The target is the PTS EIIA type-4 domain of the mannose-specific PTS system EIIAB component from Escherichia coli O157:H7.

Target sequence: TIAIVIGTHGWAAEQLLKTAEMLLGEQENVGWIDFVPGENAETLIEKYNAQLAKLDTTKGVLFLVDTWGGSPFNAASRIVVDKEHYEVIAGVNIPMLVETLMARDDDPSFDELVALAVETGRE

Starting minibinder sequence: SDYDAQLARIDAELAVLNAQLEGFRRAIDPDSDNPEVFVLFKYPLPPGITHEGILAVLNAKDAAEIRREAVQAQKEEAERQ

Backbone model:
Amino acid sequence: TIAIVIGTHGWAAEQLLKTAEMLLGEQENVGWIDFVPGENAETLIEKYNAQLAKLDTTKGVLFLVDTWGGSPFNAASRIVVDKEHYEVIAGVNIPMLVETLMARDDDPSFDELVALAVETGRE
Amino acid sequence: SDYDAQLARIDAELAVLNAQLEGFRRAIDPDSDNPEVFVLFKYPLPPGITHEGILAVLNAKDAAEIRREAVQAQKEEAERQ
């Protein structure tokens, strides 16, 4: 499956995943990080990389983060740049996460999954 | 205070950087009904915008935020004394 990594300000990322799992059952190949006081984009890159080390990234990595221009986005952007089948999407919410996880199981192309995540998040 | 002046300069810098980031977002996805949702790397960039340029602004913002935290901490320490 395409790897999913959730990054948010505060502690919301784990709760988003737990909520999606209430609806879908346990999800494999998903990681998450917090962004708490005292951290910055450099520490978040390290936390993201620790998550990626536990995941299967061979089919690509999709970062779902809360806000454009925030540190979770900045850190993910530095990882994504120049990597094929890596992407970051700001604006993560429950519909986006649930629909992305459901669609992932149908083995879509990376670009198809990205487009679906964006479309669903905007609804 | 001298700390307030430093914070004001950093806040002015952040305002410029955030305006640049908003400009990038609008140029890349001009017709979005929901600007909170944004994707950066897999779609073609408009002429005059590069990933390097966007990353430079993001990095400058991160650096300014770190400096702001340091100045704020120094101000709070001085106020306790």
């Amino acid at each position: 499956t395409i790897a999913i990594v959730i990054g948010t300000h505060g502690w919301a990322a784990e709760q988003l995943l737990k909520t999606a799992e209430m609806l879908l059952g346990e999800q494999e190949n998903v990681g998450w990080i917090d962004f708490v006081p005292g951290e910055n984009a450099e520490t978040l890159i390290e936390k993201y990389n620790a998550q990626l080390a536990k995941l299967d990234t061979t089919k690509g990595v999709l970062f779902l983060v809360d806000t454009w221009g925030g540190s979770p986005f900045n850190a993910a952007s530095r990882i994504v740049v120049d990597k094929e089948h890596y992407e970051v999407i700001a604006g993560v919410n429950i519909p986006m996460l649930v629909e992305t996880l459901m669609a992932r199981d149908d083995d879509p192309s990376f670009d198809e999954l990205v487009a679906l995540a964006v479309e669903t998040g905007r609804e | 205070s001298d700390y307030d002046a430093q914070l004001a300069r950093i806040d002015a810098e952040l305002a410029v950087l955030n305006a640049q980031l908003e400009g990038f977002r609008r140029a890349i996805d001009p017709d979005s009904d929901n600007p909170e949702v944004f994707v950066l790397f897999k779609y073609p960039l408009p002429p005059g915008i590069t990933h390097e340029g966007i990353l430079a602004v993001l990095n400058a913002k991160d650096a300014a935020e770190i400096r702001r935290e340091a100045v704020q901490a120094q101000k709070e320490e001085a106020e306790r004394q």

All structures and binding outcomes here are computed predictions, with no experiment behind them.

Round 1 mutates the binder from S to E at position 32 and N to W at position 59. The expectation is that the pair leaves binding about unchanged, so the starting design remains the incumbent, the best design so far. Loop position 32 gives up its hydrogen bond to target R122, while W59, in the second helix, trades a hydrogen bond to target R78 for packing against R78 and I45. The added packing may offset the lost polar contacts.

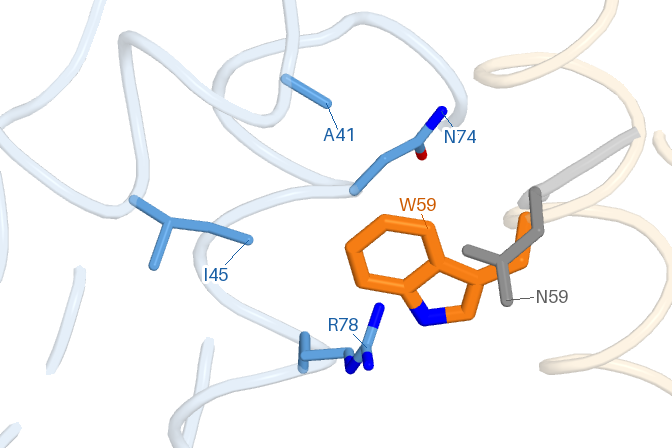
N to W at position 59, with the old side chain in gray, the new one in orange, and target A41, I45, N74 and R78 in blue. Here and below, any dashes link polar atoms that lie close in one sampled model; the text goes by what most predictions agree on, which may be fewer bonds.

Round 2 makes two loop mutations, F to I at position 38 and K to W at position 42. For this binder, they are predicted to be roughly neutral, and neither is kept. I38 preserves both the packing on target W68 and the main-chain hydrogen bond with target A90. W42 adds packing against target E87, V114 and A115, but neighbouring binder F41 loses target S77 and V88, which may cancel the gain.

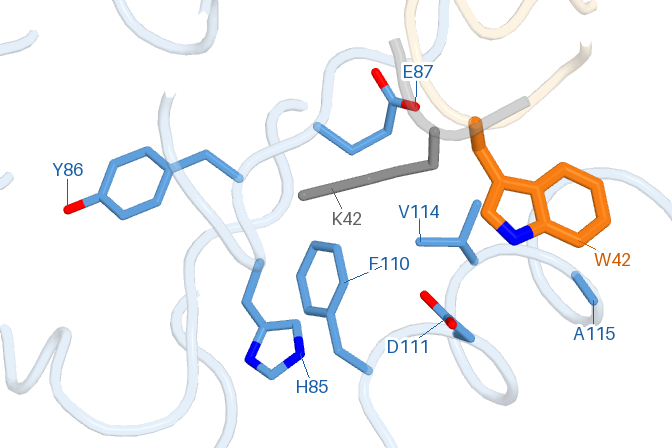
K to W at position 42, near target E87, F110, V114 and A115.

Round 3 combines F to Y at position 38 with G to D at position 53. The variant is predicted to bind about as well as the incumbent, which stays. Y38 also retains target W68 and A90, suggesting that this position accepts various bulky side chains, as a bond made through the backbone would allow. Position 53, in the second helix, has no lasting target contact with either residue.

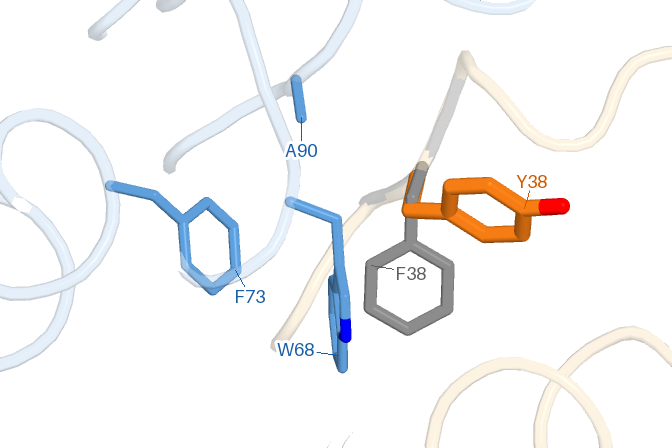
F to Y at position 38, near target W68, F73 and A90.

Round 4 introduces V to Q at position 39 and L to F at position 55. Relative to the incumbent, they make the predicted interaction stronger, and both are carried forward. In the loop, V39 lay against target E87, I89 and V118; glutamine gives up I89 but hydrogen-bonds to E87, its amide being a natural donor to a carboxylate. On the second helix, F55 rests against target S77 and R78, where leucine met S77 and V81. Nearby, binder N59 and D62 gain hydrogen bonds to target N74 and S71, respectively, although binder F41 and K42 lose their backbone bonds to target E87. Either mutation, or both, could supply the benefit.

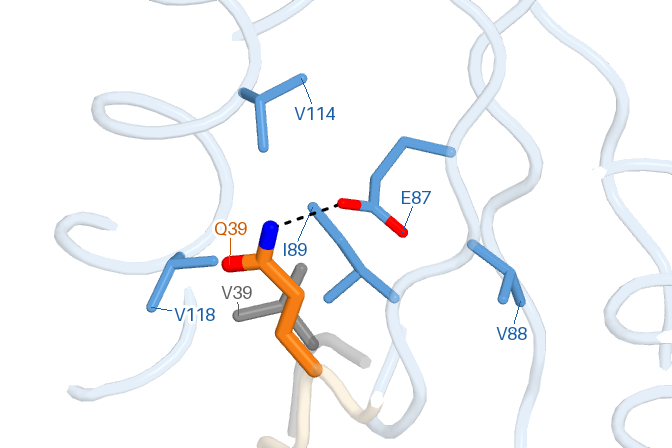
V to Q at position 39, near target E87, I89 and V118.

Round 5 tests Q to E at position 39 with I to H at position 66. The prediction is that they weaken binding slightly, and the incumbent stands. E39 loses the hydrogen bond to target E87 and places a negative charge beside it. In the second helix, H66 only grazes target G38, E39 and N40, whereas isoleucine packed against N40. Charge repulsion and looser packing are both plausible costs.

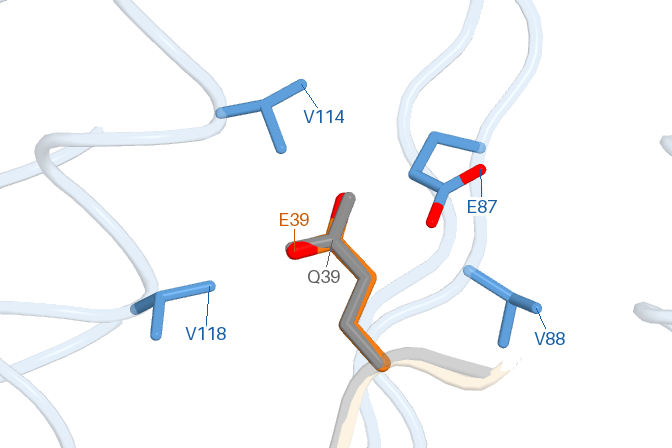
Q to E at position 39, near target E87, V88, V114 and V118.

Round 6 pairs N to D at position 34 with I to F at position 66. In this binder, the pair is computed to help binding, and the variant becomes the incumbent. Loop residue D34 lies against target R122 as asparagine did, now with a complementary charge. F66 extends the packing from target N40 to E39 as well, and binder L40 gains contact with target W68. Both the charge and the broader ring could contribute, but their effects are not separated.

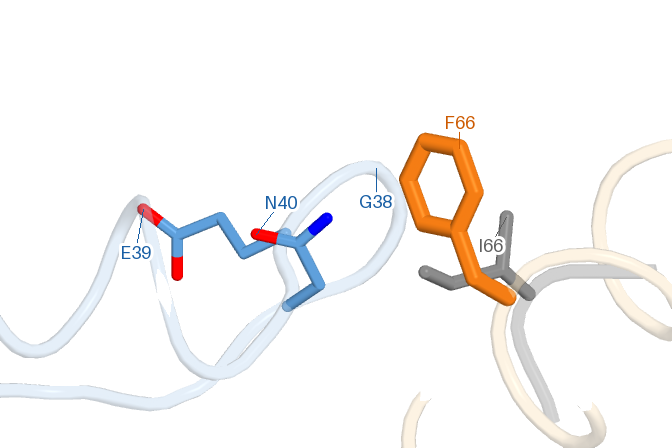
I to F at position 66, near target G38, E39 and N40.

Round 7 makes three loop mutations: D to N at position 34, Q to E at position 39 and Y to Q at position 43. The variant is predicted to bind far worse and is discarded. It cannot be placed reliably on the target, so its contacts are unknown. Previously, D34 packed against target R122, Y43 brushed that arginine, and Q39 met target E87 and V118. Removing a favourable charge while adding a repulsive one may contribute, as may losing the tyrosine.

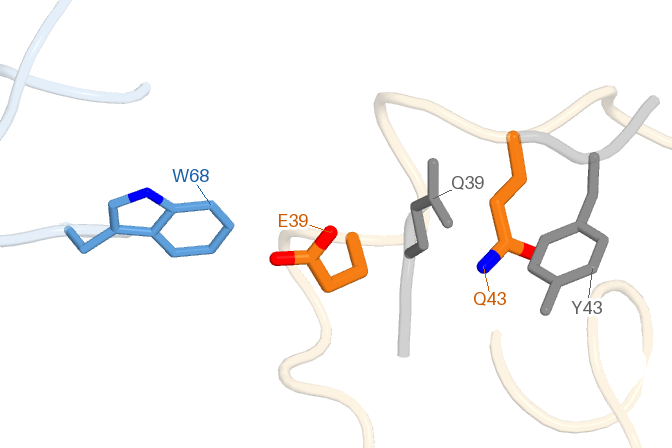
Q to E at position 39 and Y to Q at position 43, with target W68 drawn and the old binder superimposed on the new pose.

Round 8 changes only R to K at position 26, in the first helix. Compared with the incumbent, the modelled interaction is probably weaker, and the mutation is not adopted. Neither side chain holds a target contact and both are positive, so the contacts offer no explanation.

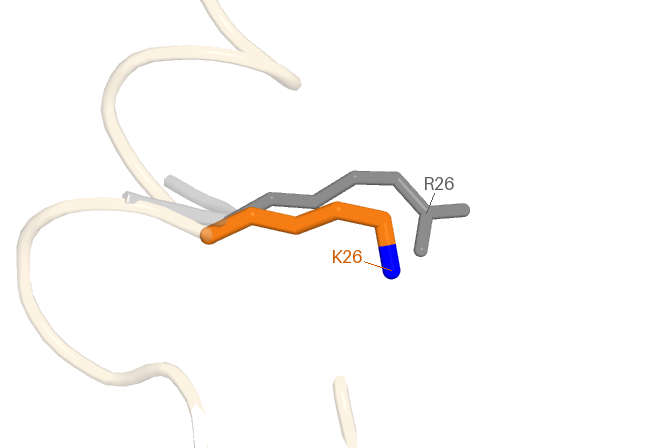
R to K at position 26, with no target residue close enough to draw.

Round 9 mutates D to S at position 33. The expectation is that this strengthens binding slightly, and it joins the incumbent. The aspartate had no persistent target contact, while serine just reaches target R122; elsewhere, binder L40 loses target W68. These shifts hardly explain the gain, which might instead come from less crowding of negative charge in the loop beside binder D34.

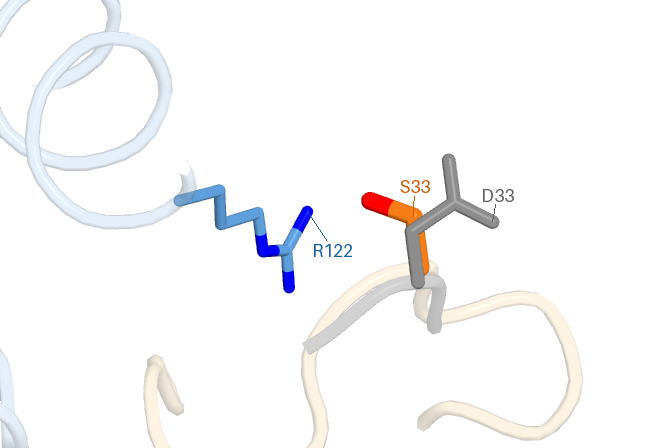
D to S at position 33, near target R122.

Round 10 mutates E to L at position 36. For this binder, the mutation is predicted to hinder binding severely, and it is rejected. The glutamate only skimmed target A90 and G91, yet with leucine no dependable bound arrangement emerges. Such light contacts do not account for the loss. A polar residue may be needed to maintain the loop's shape or its exposure to water.

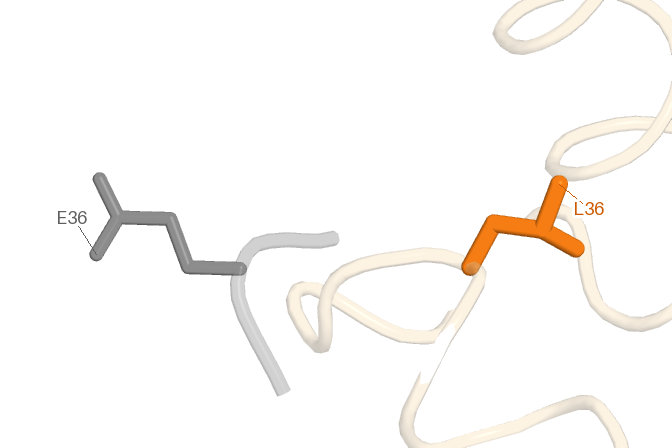
E to L at position 36, with the old binder superimposed on the new pose and no target residue close enough to draw.

Round 11 mutates V to Q at position 37, in the same loop. The variant is predicted to bind far worse, so valine stays. V37 nestles among target M96, V118, G121 and R122. Glutamine hydrogen-bonds to the backbone of target G91, G121 and R122 but abandons M96 and V118, and binder F38 loses its main-chain bond with target A90. The new polar bonds apparently cannot repay the loss of hydrophobic packing and backbone pairing.

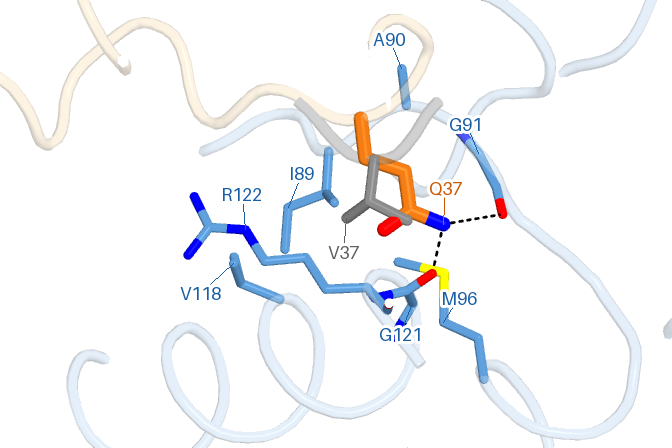
V to Q at position 37, near target A90, G91, M96, V118, G121 and R122.

Round 12 mutates N to D at position 18, in the first helix. Relative to the incumbent, the computed interaction is neither appreciably stronger nor weaker, and the mutation is not kept. Neither residue engages the target steadily. Binder E69 loses its hydrogen bond to the backbone of target G38, without evident cost.

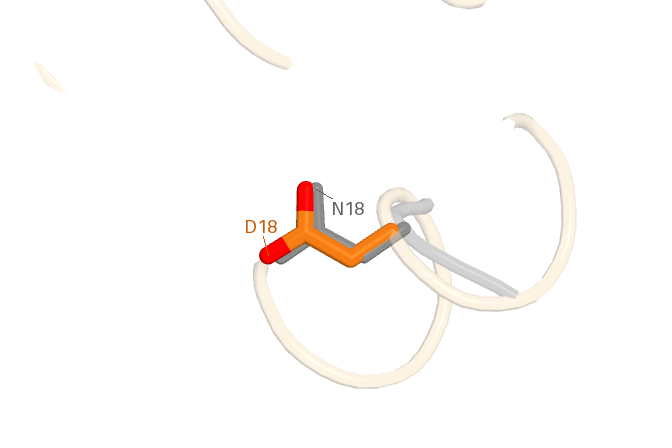
N to D at position 18, with no target residue close enough to draw.

Round 13 combines V to I at position 37 with E to L at position 69. The prediction is that they weaken binding greatly, and both are dropped. I37 still reaches target M96 and V118 but loses the packing and backbone hydrogen bond with target R122, whose salt bridge to binder D29 also disappears. In the second helix, L69 moves onto target F35, giving up the glutamate's packing on P37 and hydrogen bond to the G38 backbone. The site around position 37 may be too tight for an extra carbon, though position 69 could share the responsibility.

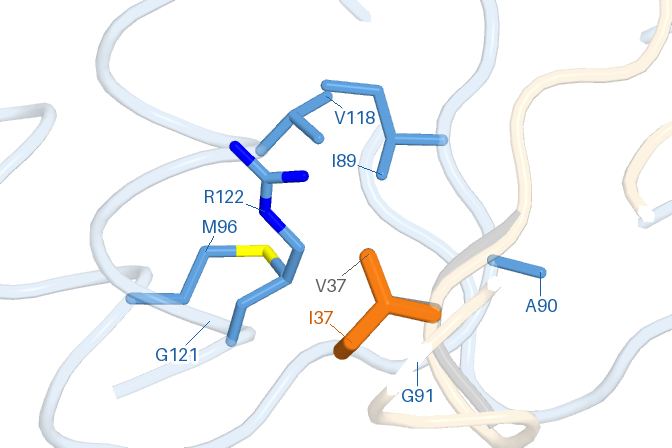
V to I at position 37, near target G91, M96, V118, G121 and R122.

Round 14 introduces Y to I at position 43, E to Q at position 65 and E to Q at position 69. For this binder, the set is predicted to hinder binding, and the incumbent is retained. Position 43 has no stable contact before or after, and position 65 stays at the fringe of target S71. Q69 bonds to the backbone of target G38 and E39 but no longer packs against P37. That loss, or the removal of negative charge from the helix, may matter, but the contacts single out no cause.

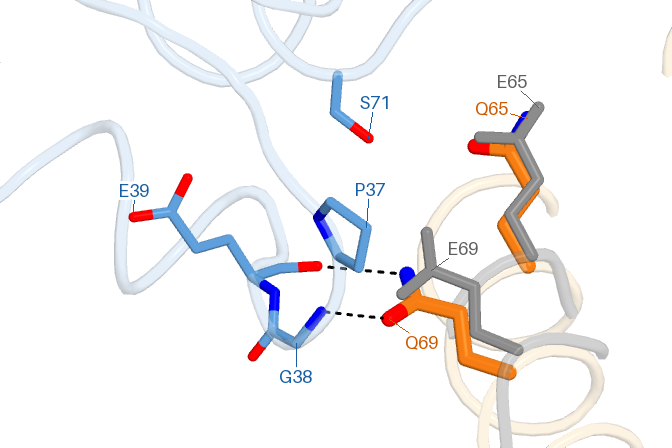
E to Q at positions 69 and 65, near target P37, G38, E39 and S71.

Round 15 mutates F to L at both positions 41 and 55. The variant is expected to bind worse and is set aside. F41 spans target S77, V80, V81 and V88; leucine keeps V80 and V81 and picks up E87, including a backbone hydrogen bond, but loses S77 and V88. L55 meets the same target residues that F55 does in the incumbent: S77, R78 and V81. This points tentatively to position 41, where leucine may underfill a largely hydrophobic patch.

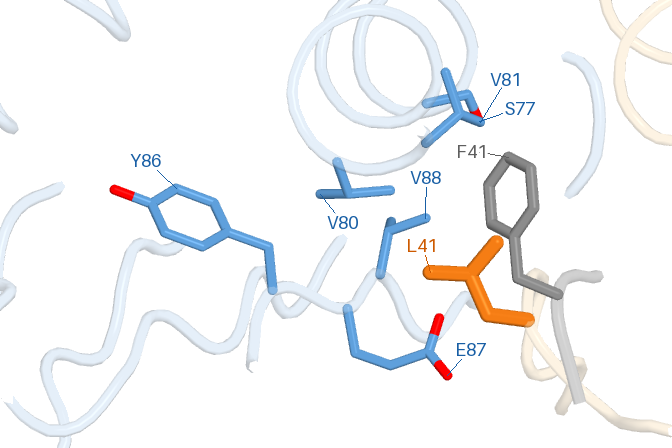
F to L at position 41, near target S77, V80, V81, E87 and V88.

Round 16 couples F to L at position 41 with G to D at position 53. Against the incumbent, the predicted interaction is far weaker, and neither mutation is retained. L41 again loses target S77 and V88, and binder V37 loses target M96, while D53 forms no lasting contact. Since D53 was tolerated in round 3, the missing ring is the likelier cause, though the contacts do not clearly explain why the loss exceeds that of round 15.

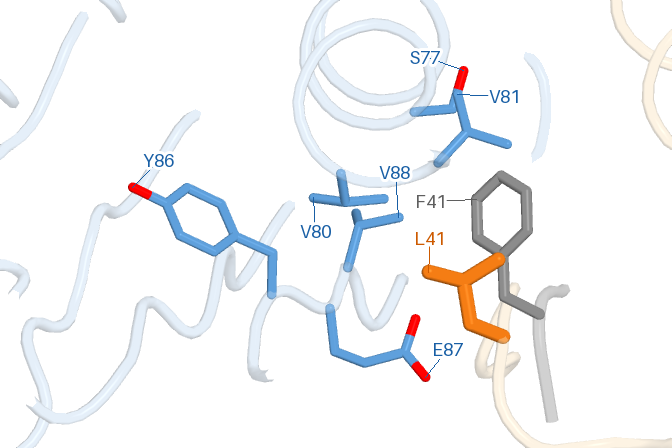
F to L at position 41, with target S77, V80, V81, Y86, E87 and V88.

Round 17 makes S to P at position 1, R to K at position 26 and K to G at position 42. The expectation is that together they strengthen binding slightly, and all three are carried forward. Positions 1 and 26 have no steady hold on the target, and G42, like the lysine, only brushes target E87. The contacts leave the gain unexplained. Because K26 alone was probably unfavourable, an effect of proline or glycine on backbone conformation is one possibility.

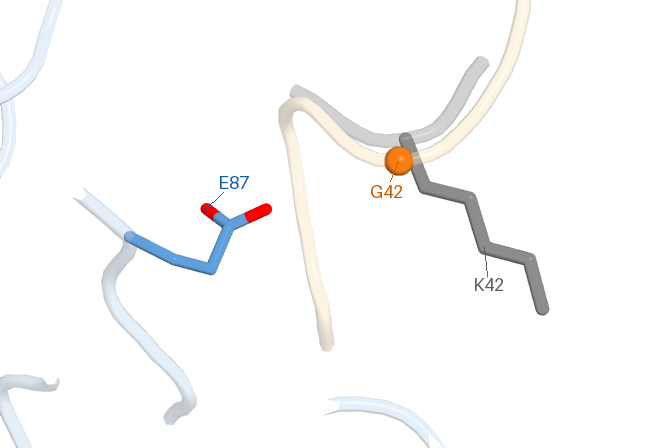
K to G at position 42, near target E87.

The round 17 variant is the best design overall, with a confidently modelled interface and far better predicted binding than the start. It differs from the starting binder in carrying P1, K26, S33, D34, Q39, G42, F55 and F66.

Final sequence: PDYDAQLARIDAELAVLNAQLEGFRKAIDPDSSDPEVFQLFGYPLPPGITHEGIFAVLNAKDAAEFRREAVQAQKEEAERQ

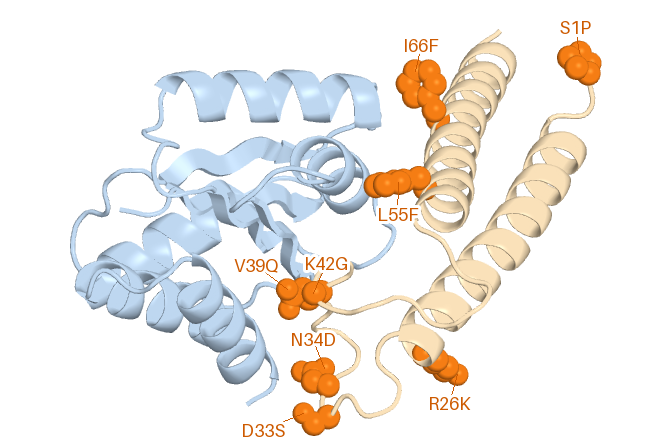
The final complex, with the target in pale blue, the binder in pale orange, and side chains that differ from the start as orange spheres.

The predictions favour a binder whose central loop fits the target closely. Position 37 is best served by a small hydrophobic side chain, valine, against target M96 and V118, and position 41 apparently by an aromatic ring across target S77, V80, V81 and V88. Position 38 accepts F, I or Y while its backbone pairs with target A90, and it joins binder L21 and R25 around target W68. A neutral hydrogen-bond donor at position 39 suits target E87, while the acidic and polar binder residues D29, S32 and D34 surround target R122.

Along the second helix, the favoured design has aromatic rings at position 55, over target S77, R78 and V81, and at position 66, over target E39 and N40, although each arrived with another mutation. Binder L58 packs against target F73, and binder N59, D62 and E69 supply hydrogen bonds.

The predictions argue against glutamine at position 37 and leucine at position 36, even though the latter position scarcely contacts the target. With less certainty, because the mutations came in combinations, they also disfavour isoleucine at 37, a negative charge at 39, leucine at 41 and the replacement of glutamate at 69. Extra contacts bring no predicted benefit in themselves, as tryptophan at 42 or 59 illustrates, and should be weighed against the contacts they displace.